The target is a bacterial polymer-forming cytoskeletal protein.

Target sequence: MRARRDRVQGTVFVRPGSALVASGVRVIGNVQAENAARVDVVEGSRVGGSIQVKQGGRARVTGSTVVGDIQYDANRQALRADRNQVGGSIRIVGNSGGVAVNGSRVDGNLQCKENAPGPTSGGNVVDGNKEDQCARL

Starting nanobody, numbered sequentially along the chain: QVQLQESGGGLVQAGGSLRLSCAASGNTSSIFIMGWYRQAPGKEREFVAGITRKITAYADSVKGRFTISRDNAKNTVYLQMNSLKPEDTAVYYCAALLDNSAYTYWGQGTQVTVSS

Backbone model:
Amino acid sequence: MRARRDRVQGTVFVRPGSALVASGVRVIGNVQAENAARVDVVEGSRVGGSIQVKQGGRARVTGSTVVGDIQYDANRQALRADRNQVGGSIRIVGNSGGVAVNGSRVDGNLQCKENAPGPTSGGNVVDGNKEDQCARL
Amino acid sequence: QVQLQESGGGLVQAGGSLRLSCAASGNTSSIFIMGWYRQAPGKEREFVAGITRKITAYADSVKGRFTISRDNAKNTVYLQMNSLKPEDTAVYYCAALLDNSAYTYWGQGTQVTVSS
């Protein structure tokens, strides 16, 4: 599924095995993906809810505003969260394909738990706590 | 540069109704999305409902029970909450996202308590 910059969406559901490639999109509610192959939310996208990517492949949230959380749970390929404005927390739990979180402002917490390999992170401003695997990053 | 003031919270019995209001002031012409979020004790803040000039969106947990609406003349957004359940108990926050800024503006929150 590819979403264009000028389209406003309610909540986006990414079907199992499918891909979302969203650039400059405006989502009022959540982006929800379970068992998705790929989730990209990039290039100045704005999400009023949370981005929730679970039990899937790869994901990339870059250069975007997310009012809620960015949540990566139990994914198996490369994950990135770079240069975002996040009104909630970034939560990265149980992922096995590598995770990077860079250059983001996070009003809540940055929590990274049970990831192997462990996450990389740098250049973030976290108003809450950096927790677990991300405590020293 | 944008101020948000919530009102309408309170204590209500399960099955009851409340209507929340969020009045926006300041530089409101750039507001792209207004929305409602809630945070229950010990939980993270979650999206409840949002509205643009064109469309609305709801969290699955409130769909069919809550209605978001807008009065453009008053720069005010409403959340009509019907068939309230104890699990709706939370502080409800209004938020505004602007077209020309990545910053999110928040109100102070209003408490909603639903007793059984």

Nothing here has been measured in an assay: all structures and effects on binding are a model's predictions.

## Round 1

Is there any binding penalty from N100→G and T104→V, both in the binder's CDR3?

Prediction: None to speak of, and no bonus either. The starting design remains the parent, the design on which the next substitutions are made.

Position 100 only grazes target R46, as asparagine or glycine. At 104, a methyl replaces the hydroxyl, and valine keeps the packing on target V67 while reaching G87. This and a few shifts elsewhere bring no clear advantage.

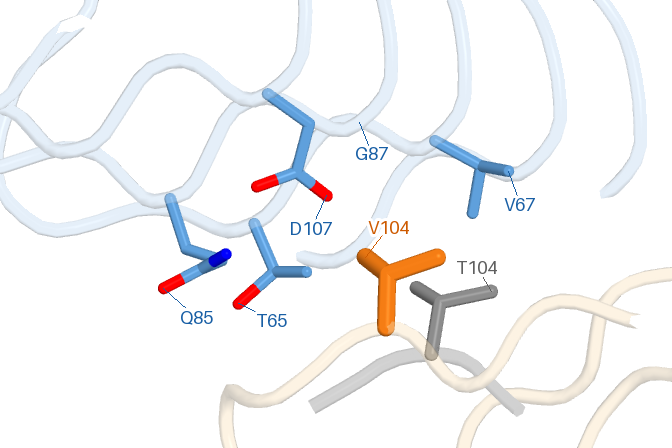
T104→V, with the old side chain in gray, the new one in orange, and target residues including V67 and G87 in blue. Each close-up shows one of several predicted models, with close polar atoms joined by dashes; a bond that most other predictions lack is treated as absent in the text.

## Round 2

Would F32→Y in CDR1 with A102→S in CDR3 count as an affinity-maturing change?

Prediction: No, it erodes affinity severely, and the parent stays.

In the parent, F32 lies against target R26 and R46, and A102 against target Q85. Each substitution adds just a hydroxyl, yet the variant cannot be placed reliably on the target. The contacts do not explain why, or which substitution is responsible.

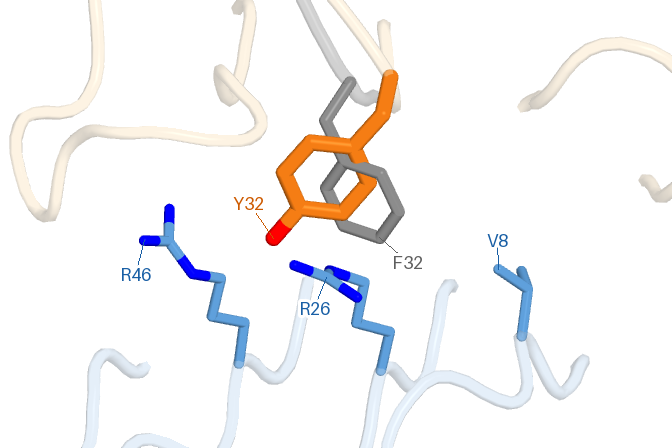
F32→Y beside target V8, R26 and R46.

## Round 3

Do T56→V in CDR2 and D99→T in CDR3 strengthen or weaken the complex?

Prediction: They weaken it, and neither is kept.

Binder T56 only brushes target I28, whereas D99 forms a salt bridge with target R26 and a backbone hydrogen bond to R46. Threonine has no charge to offer an arginine, which may contribute, but the variant's binding position is too uncertain to tell.

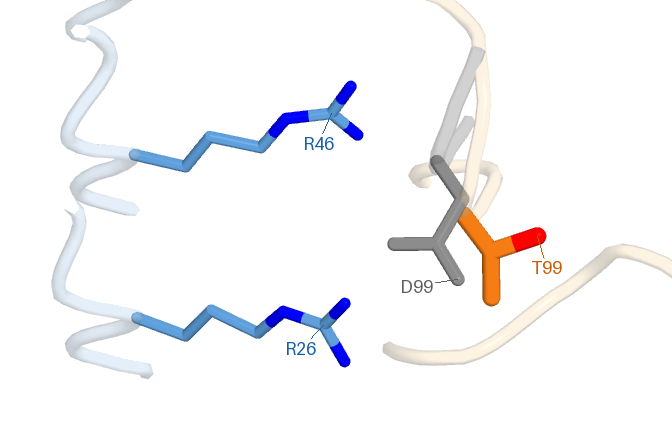
D99→T near target R26 and R46.

## Round 4

Do the CDR2 substitutions G50→Q and Y58→L sacrifice binding strength?

Prediction: Yes, a great deal of it, so the parent is unchanged.

Binder G50 makes marginal contact with target I28, as Y58 does with target T11, and the variant has no dependable bound structure. Light contact need not mean freedom to change: glycine may sit where a side chain cannot fit, and tyrosine may support the nanobody's own fold.

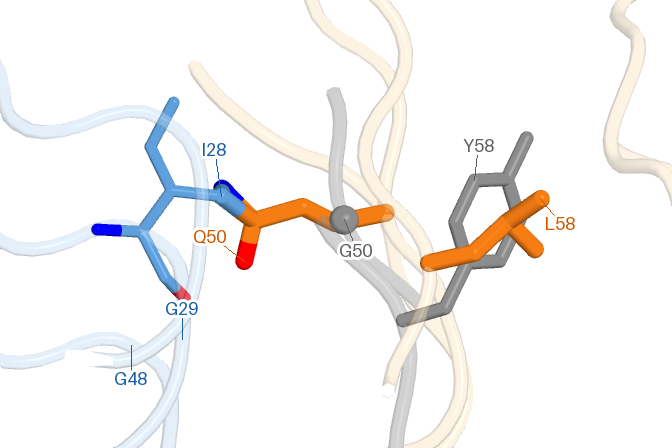
G50→Q and Y58→L with target I28, G29 and G48.

## Round 5

Does the variant with I33→F in CDR1 and T104→V in CDR3 show enhanced affinity over the parent?

Prediction: Yes, enhanced. It becomes the new parent.

Binder F33 keeps isoleucine's contact with target I28 and extends to G48. Glycine leaves the backbone exposed, offering a plausible resting place for a flat ring. V104 stays on target V67. Elsewhere, binder F47 trades target I28 for G48, and binder W106 gains target G87.

T104→V made little difference alongside N100→G in round 1, which points toward the phenylalanine, though neither substitution is tested alone.

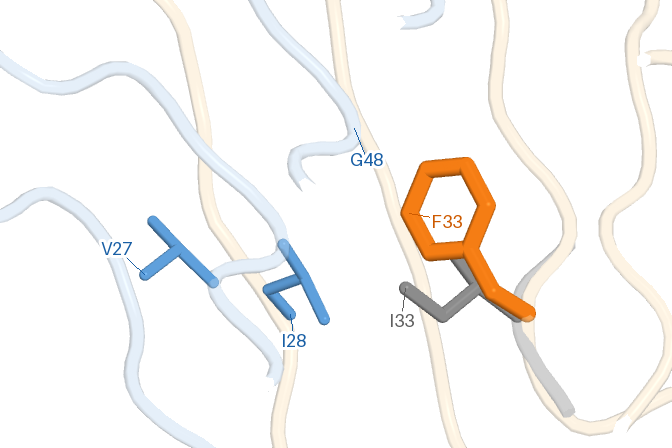
I33→F against target V27, I28 and G48.

## Round 6

True or false: L97→Q and V104→T in CDR3 would boost the binder's affinity.

Prediction: False; affinity falls sharply, and the parent keeps L97 and V104.

Both residues pack against target V67, and with both made polar, no trustworthy complex emerges. The starting design accommodates threonine at 104, so suspicion falls mainly on glutamine, whose amide would be costly to bury against a valine.

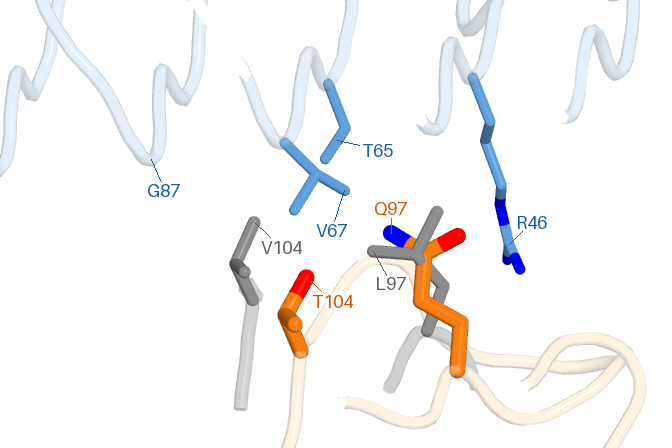
L97→Q and V104→T among target R46, T65, V67 and G87.

## Round 7

Is there any binding penalty from G50→D and T56→H in CDR2?

Prediction: Yes, a heavy one. Both are discarded.

Binder G50 and T56 only skim target I28, and the model cannot settle where the variant sits. As in round 4, a side chain at 50 accompanies a large loss. That suggests limited room there, although the histidine may contribute.

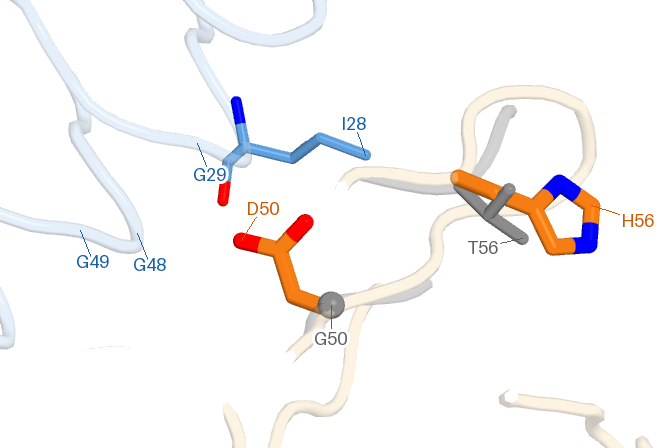
G50→D and T56→H, laid onto the parent's pose, near target I28, G29, G48 and G49.

## Round 8

Would T28→I with F32→Y, both in CDR1, count as an affinity-maturing change?

Prediction: Yes, it matures affinity, and both pass into the parent.

Binder residue 28 has no stable target contact before or after. Y32 lies on target R26 and R46 just as phenylalanine did, a common pairing of an aromatic ring with arginines. Elsewhere, binder A57 gains target G10, L97 gains target T65, and W106 hydrogen-bonds to the target's G87 backbone. Binder D99 loses its salt bridge, and A102 its hydrogen bond to target T65.

The contacts at the substituted positions do not explain the gain. Still, tyrosine at 32 is evidently acceptable here, despite round 2.

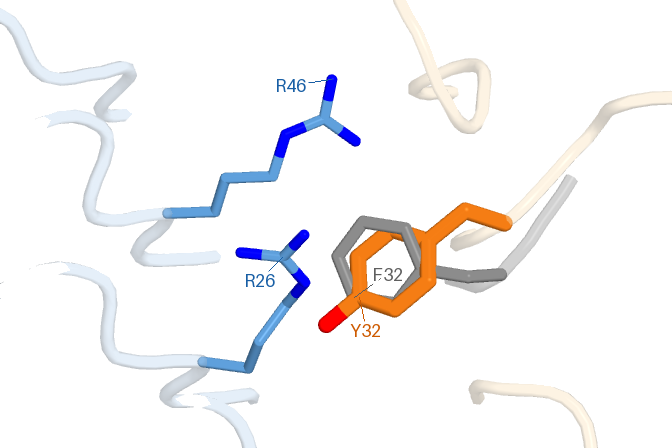
F32→Y beside target R26 and R46.

## Round 9

Do T52→V in CDR2 and A102→G in CDR3 strengthen or weaken the complex?

Prediction: They strengthen it, and this variant takes over as parent.

The parent's T52 touches target I28, while valine packs against both V8 and I28, a nonpolar side chain meeting a nonpolar patch. Position 102 remains in glancing contact with target R46, T65 and Q85. New hydrogen bonds join binder Y37 to the target's G68 backbone, and the binder's Y103 backbone to target Q85. Better packing at 52, a more pliable CDR3, or both could account for the result.

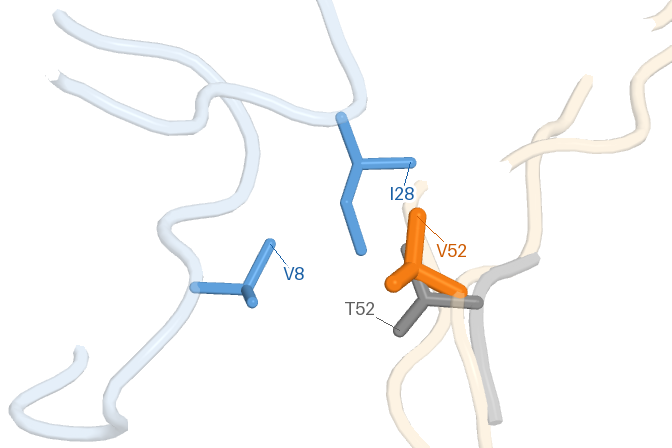
T52→V against target V8 and I28.

## Round 10

True or false: F33→A in CDR1 and Y103→P in CDR3 would boost affinity.

Prediction: False; affinity drops steeply. The parent stands.

Binder F33 spans target I28, G48 and V67, whereas alanine holds no steady contact. Proline, which restricts the backbone and lacks an amide hydrogen, loses the hydrogen bond from 103 to target Q85. Both the vacated space and the altered loop are plausible costs.

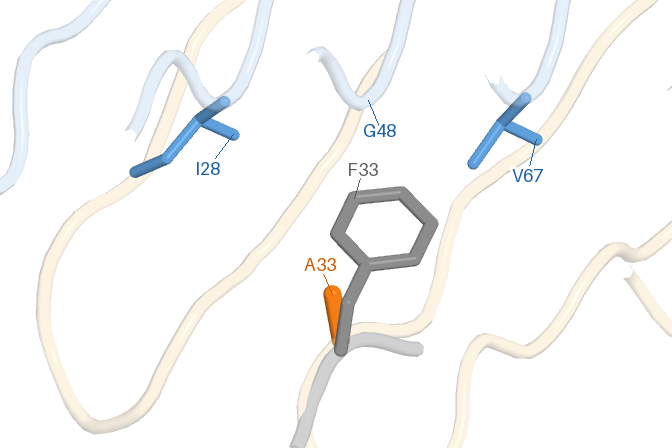
F33→A with target I28, G48 and V67.

## Round 11

Do L97→E and D99→L in CDR3 sacrifice binding strength?

Prediction: Yes, heavily, and neither is carried forward.

Binder E97 still touches target T65 and V67 and even adds a salt bridge to R46. L99 retains its backbone bond to target R46. However, backbone bonds from binder S101 to target R46 and from Y103 to target Q85 disappear. The salt bridge probably cannot repay those losses and the cost of putting a charge against valine.

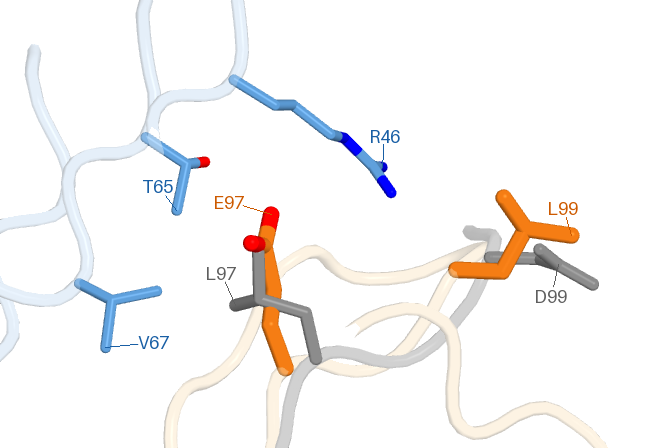
L97→E and D99→L near target R46, T65 and V67.

## Round 12

Does the variant with D99→E and V104→I in CDR3 show enhanced affinity over the parent?

Prediction: No, comparable, so the parent is retained.

Both substitutions are conservative. E99 preserves the charge and the backbone bond to target R46. I104 stays on target V67, exchanging G87 for T65 and V86. Meanwhile, binder F33 loses target V67 and Y37 loses target G68, so gains and losses may roughly cancel.

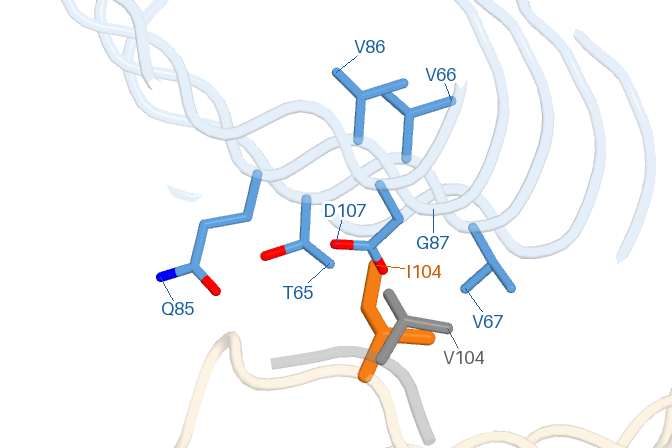
V104→I among target residues including T65, V67, V86 and G87.

## Round 13

Do F33→M in CDR1 and L97→F in CDR3 strengthen or weaken the complex?

Prediction: They weaken it greatly and are set aside.

Methionine keeps target I28 but gives up G48 and V67. The new ring at 97 covers those residues while leaving target T65. Binder Y37 loses target G68, although D99 regains its salt bridge to target R26. Staying hydrophobic is apparently not enough: the shape at each position seems to matter too.

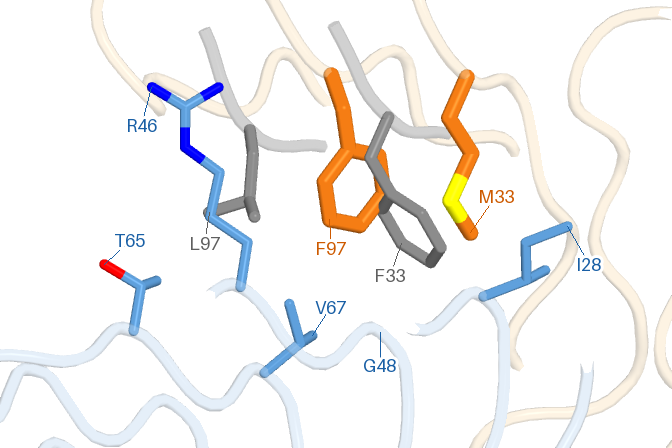
F33→M and L97→F with target I28, R46, G48, T65 and V67.

## Round 14

True or false: D99→E and Y103→D in CDR3 would boost affinity.

Prediction: False; affinity goes down, and the parent stays.

E99 keeps its backbone bond to target R46, but D103 loses the one to target Q85. Binder Y32 and S101 also lose their hold on target R46. Since E99 is tolerated in round 12, the likelier cause is the small, charged aspartate at 103 unsettling the loop.

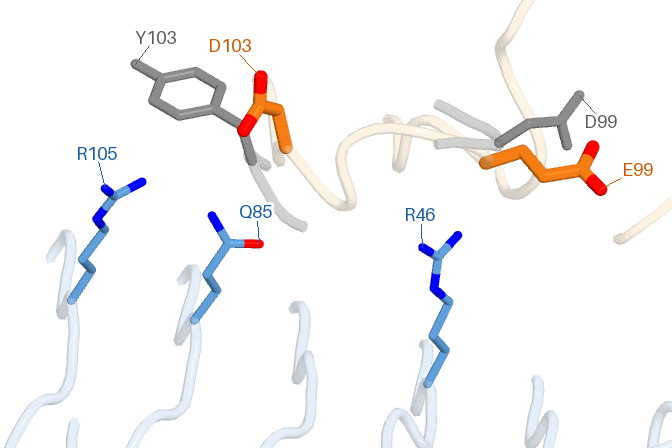
Y103→D and D99→E near target R46, Q85 and R105.

## Round 15

Is there any binding penalty from F33→L in CDR1 and G102→L in CDR3?

Prediction: Yes, a large penalty. Neither is adopted.

Like methionine, leucine at 33 reaches target I28 but misses G48 and V67. L102 gains packing and a backbone hydrogen bond with target T65, while binder Y32 loses target R46 and Y37 loses target G68. The result fits a need for the ring at 33, though bulk at 102 may also hurt.

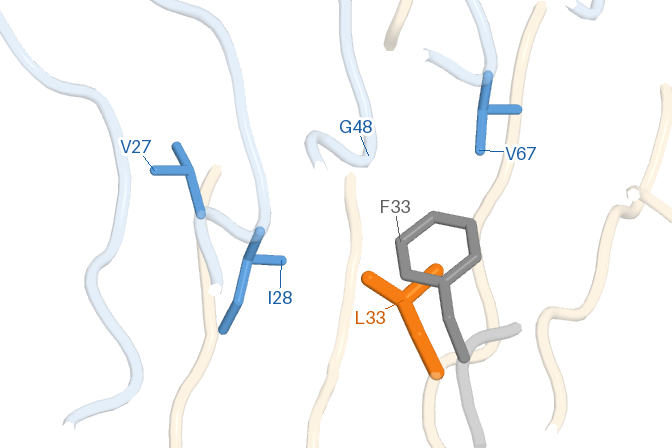
F33→L beside target V27, I28, G48 and V67.

## Round 16

Would G50→D in CDR2 with G102→F in CDR3 count as an affinity-maturing change?

Prediction: No, it erodes affinity badly, and both glycines stay.

In the parent, G50 just reaches target I28, and G102 lightly meets target R46, T65 and Q85. The variant gives no reliable arrangement to inspect. Crowding or lost backbone freedom is a reasonable guess at either site.

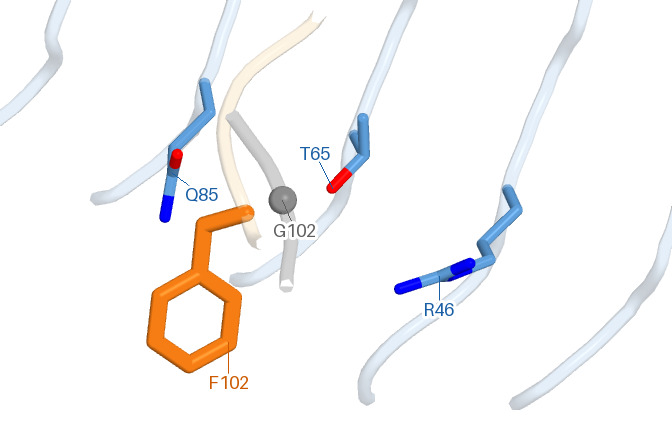
G102→F, laid onto the parent's pose, near target R46, T65 and Q85.

## Round 17

Do L97→P and D99→P in CDR3 sacrifice binding strength?

Prediction: Yes, much strength is sacrificed, and the parent is kept.

P97 holds target V67 but loses T65. P99 retains the backbone bond to target R46, as its carbonyl can still accept one. Binder F33 slips off target V67, Y37 leaves target G68, and binder R53 approaches the likewise positive target R26. The prolines may distort CDR3 enough to shift the wider interface.

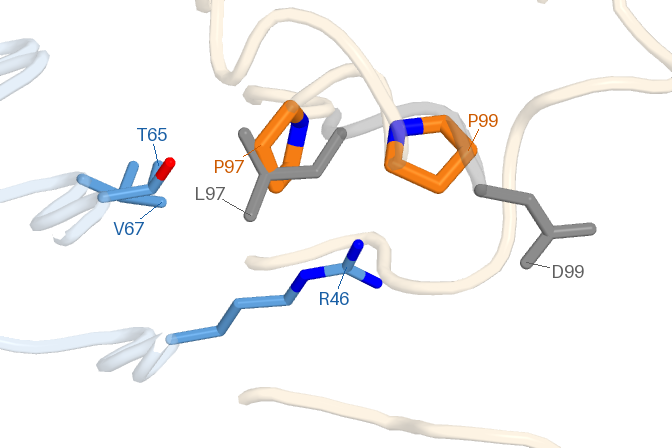
L97→P and D99→P with target R46, T65 and V67.

## Round 18

Does the variant with Y32→F in CDR1 and Y103→R in CDR3 show enhanced affinity over the parent?

Prediction: No, diminished. The parent remains.

Phenylalanine preserves the packing on target R26 and R46, and R103 preserves the backbone bond to target Q85. The new arginine, however, sits near target R105. Repulsion is a plausible cause, though the lost hydroxyl at 32 cannot be excluded.

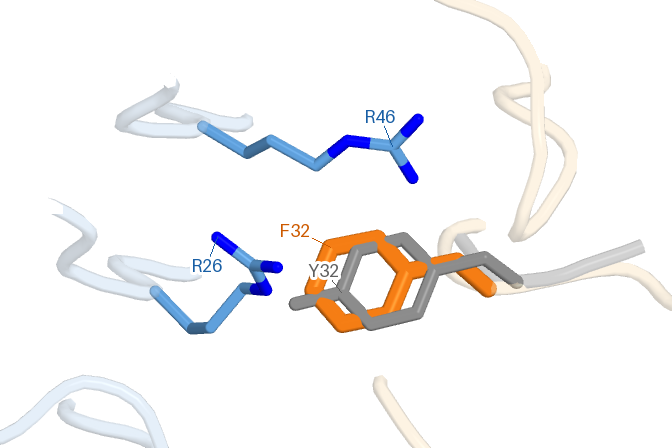
Y32→F beside target R26 and R46.

## What the target wants

The best design is the round 9 variant, carrying T28→I, F32→Y, I33→F, T52→V, A102→G and T104→V. It is predicted to bind far better than the start, with a confidently modelled interface.

Final sequence: QVQLQESGGGLVQAGGSLRLSCAASGNISSIYFMGWYRQAPGKEREFVAGIVRKITAYADSVKGRFTISRDNAKNTVYLQMNSLKPEDTAVYYCAALLDNSGYVYWGQGTQVTVSS

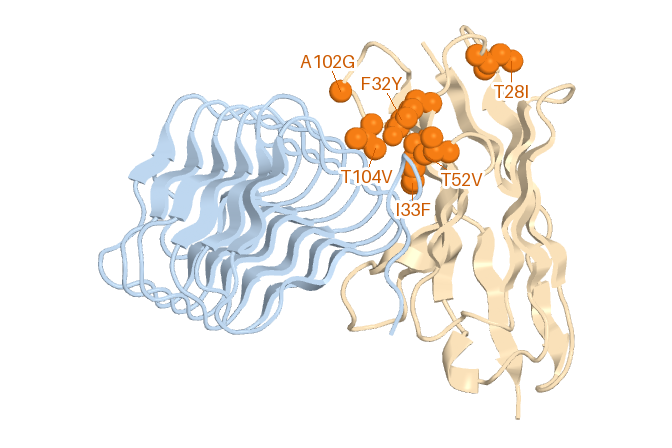
The whole final complex, with the target in pale blue, the binder in pale orange, and side chains that differ from the start as orange spheres.

The predictions favor well-fitted nonpolar side chains over target V8, I28 and V67. Binder F33 bridges target I28, G48 and V67. Binder V52 and I55 cover target V8 and I28, while binder L97, V104 and W106 gather around target V67, with isoleucine also tolerated at 104. The binder's framework residues Y37, F47 and W106 meet exposed target backbone, and its E44 pairs with target R91, though none of these is varied.

On the polar side, the predictions favor an aromatic residue at binder position 32 against target R26 and R46, and a CDR3 whose backbone bonds to target R46 and Q85. The salt bridge from binder D99 appears dispensable.

They disfavor replacing the binder's F33, L97 or G50, adding bulk at 102, or putting a charge or proline at 103. Because every substitution is tested with a partner, each of these preferences is an inference.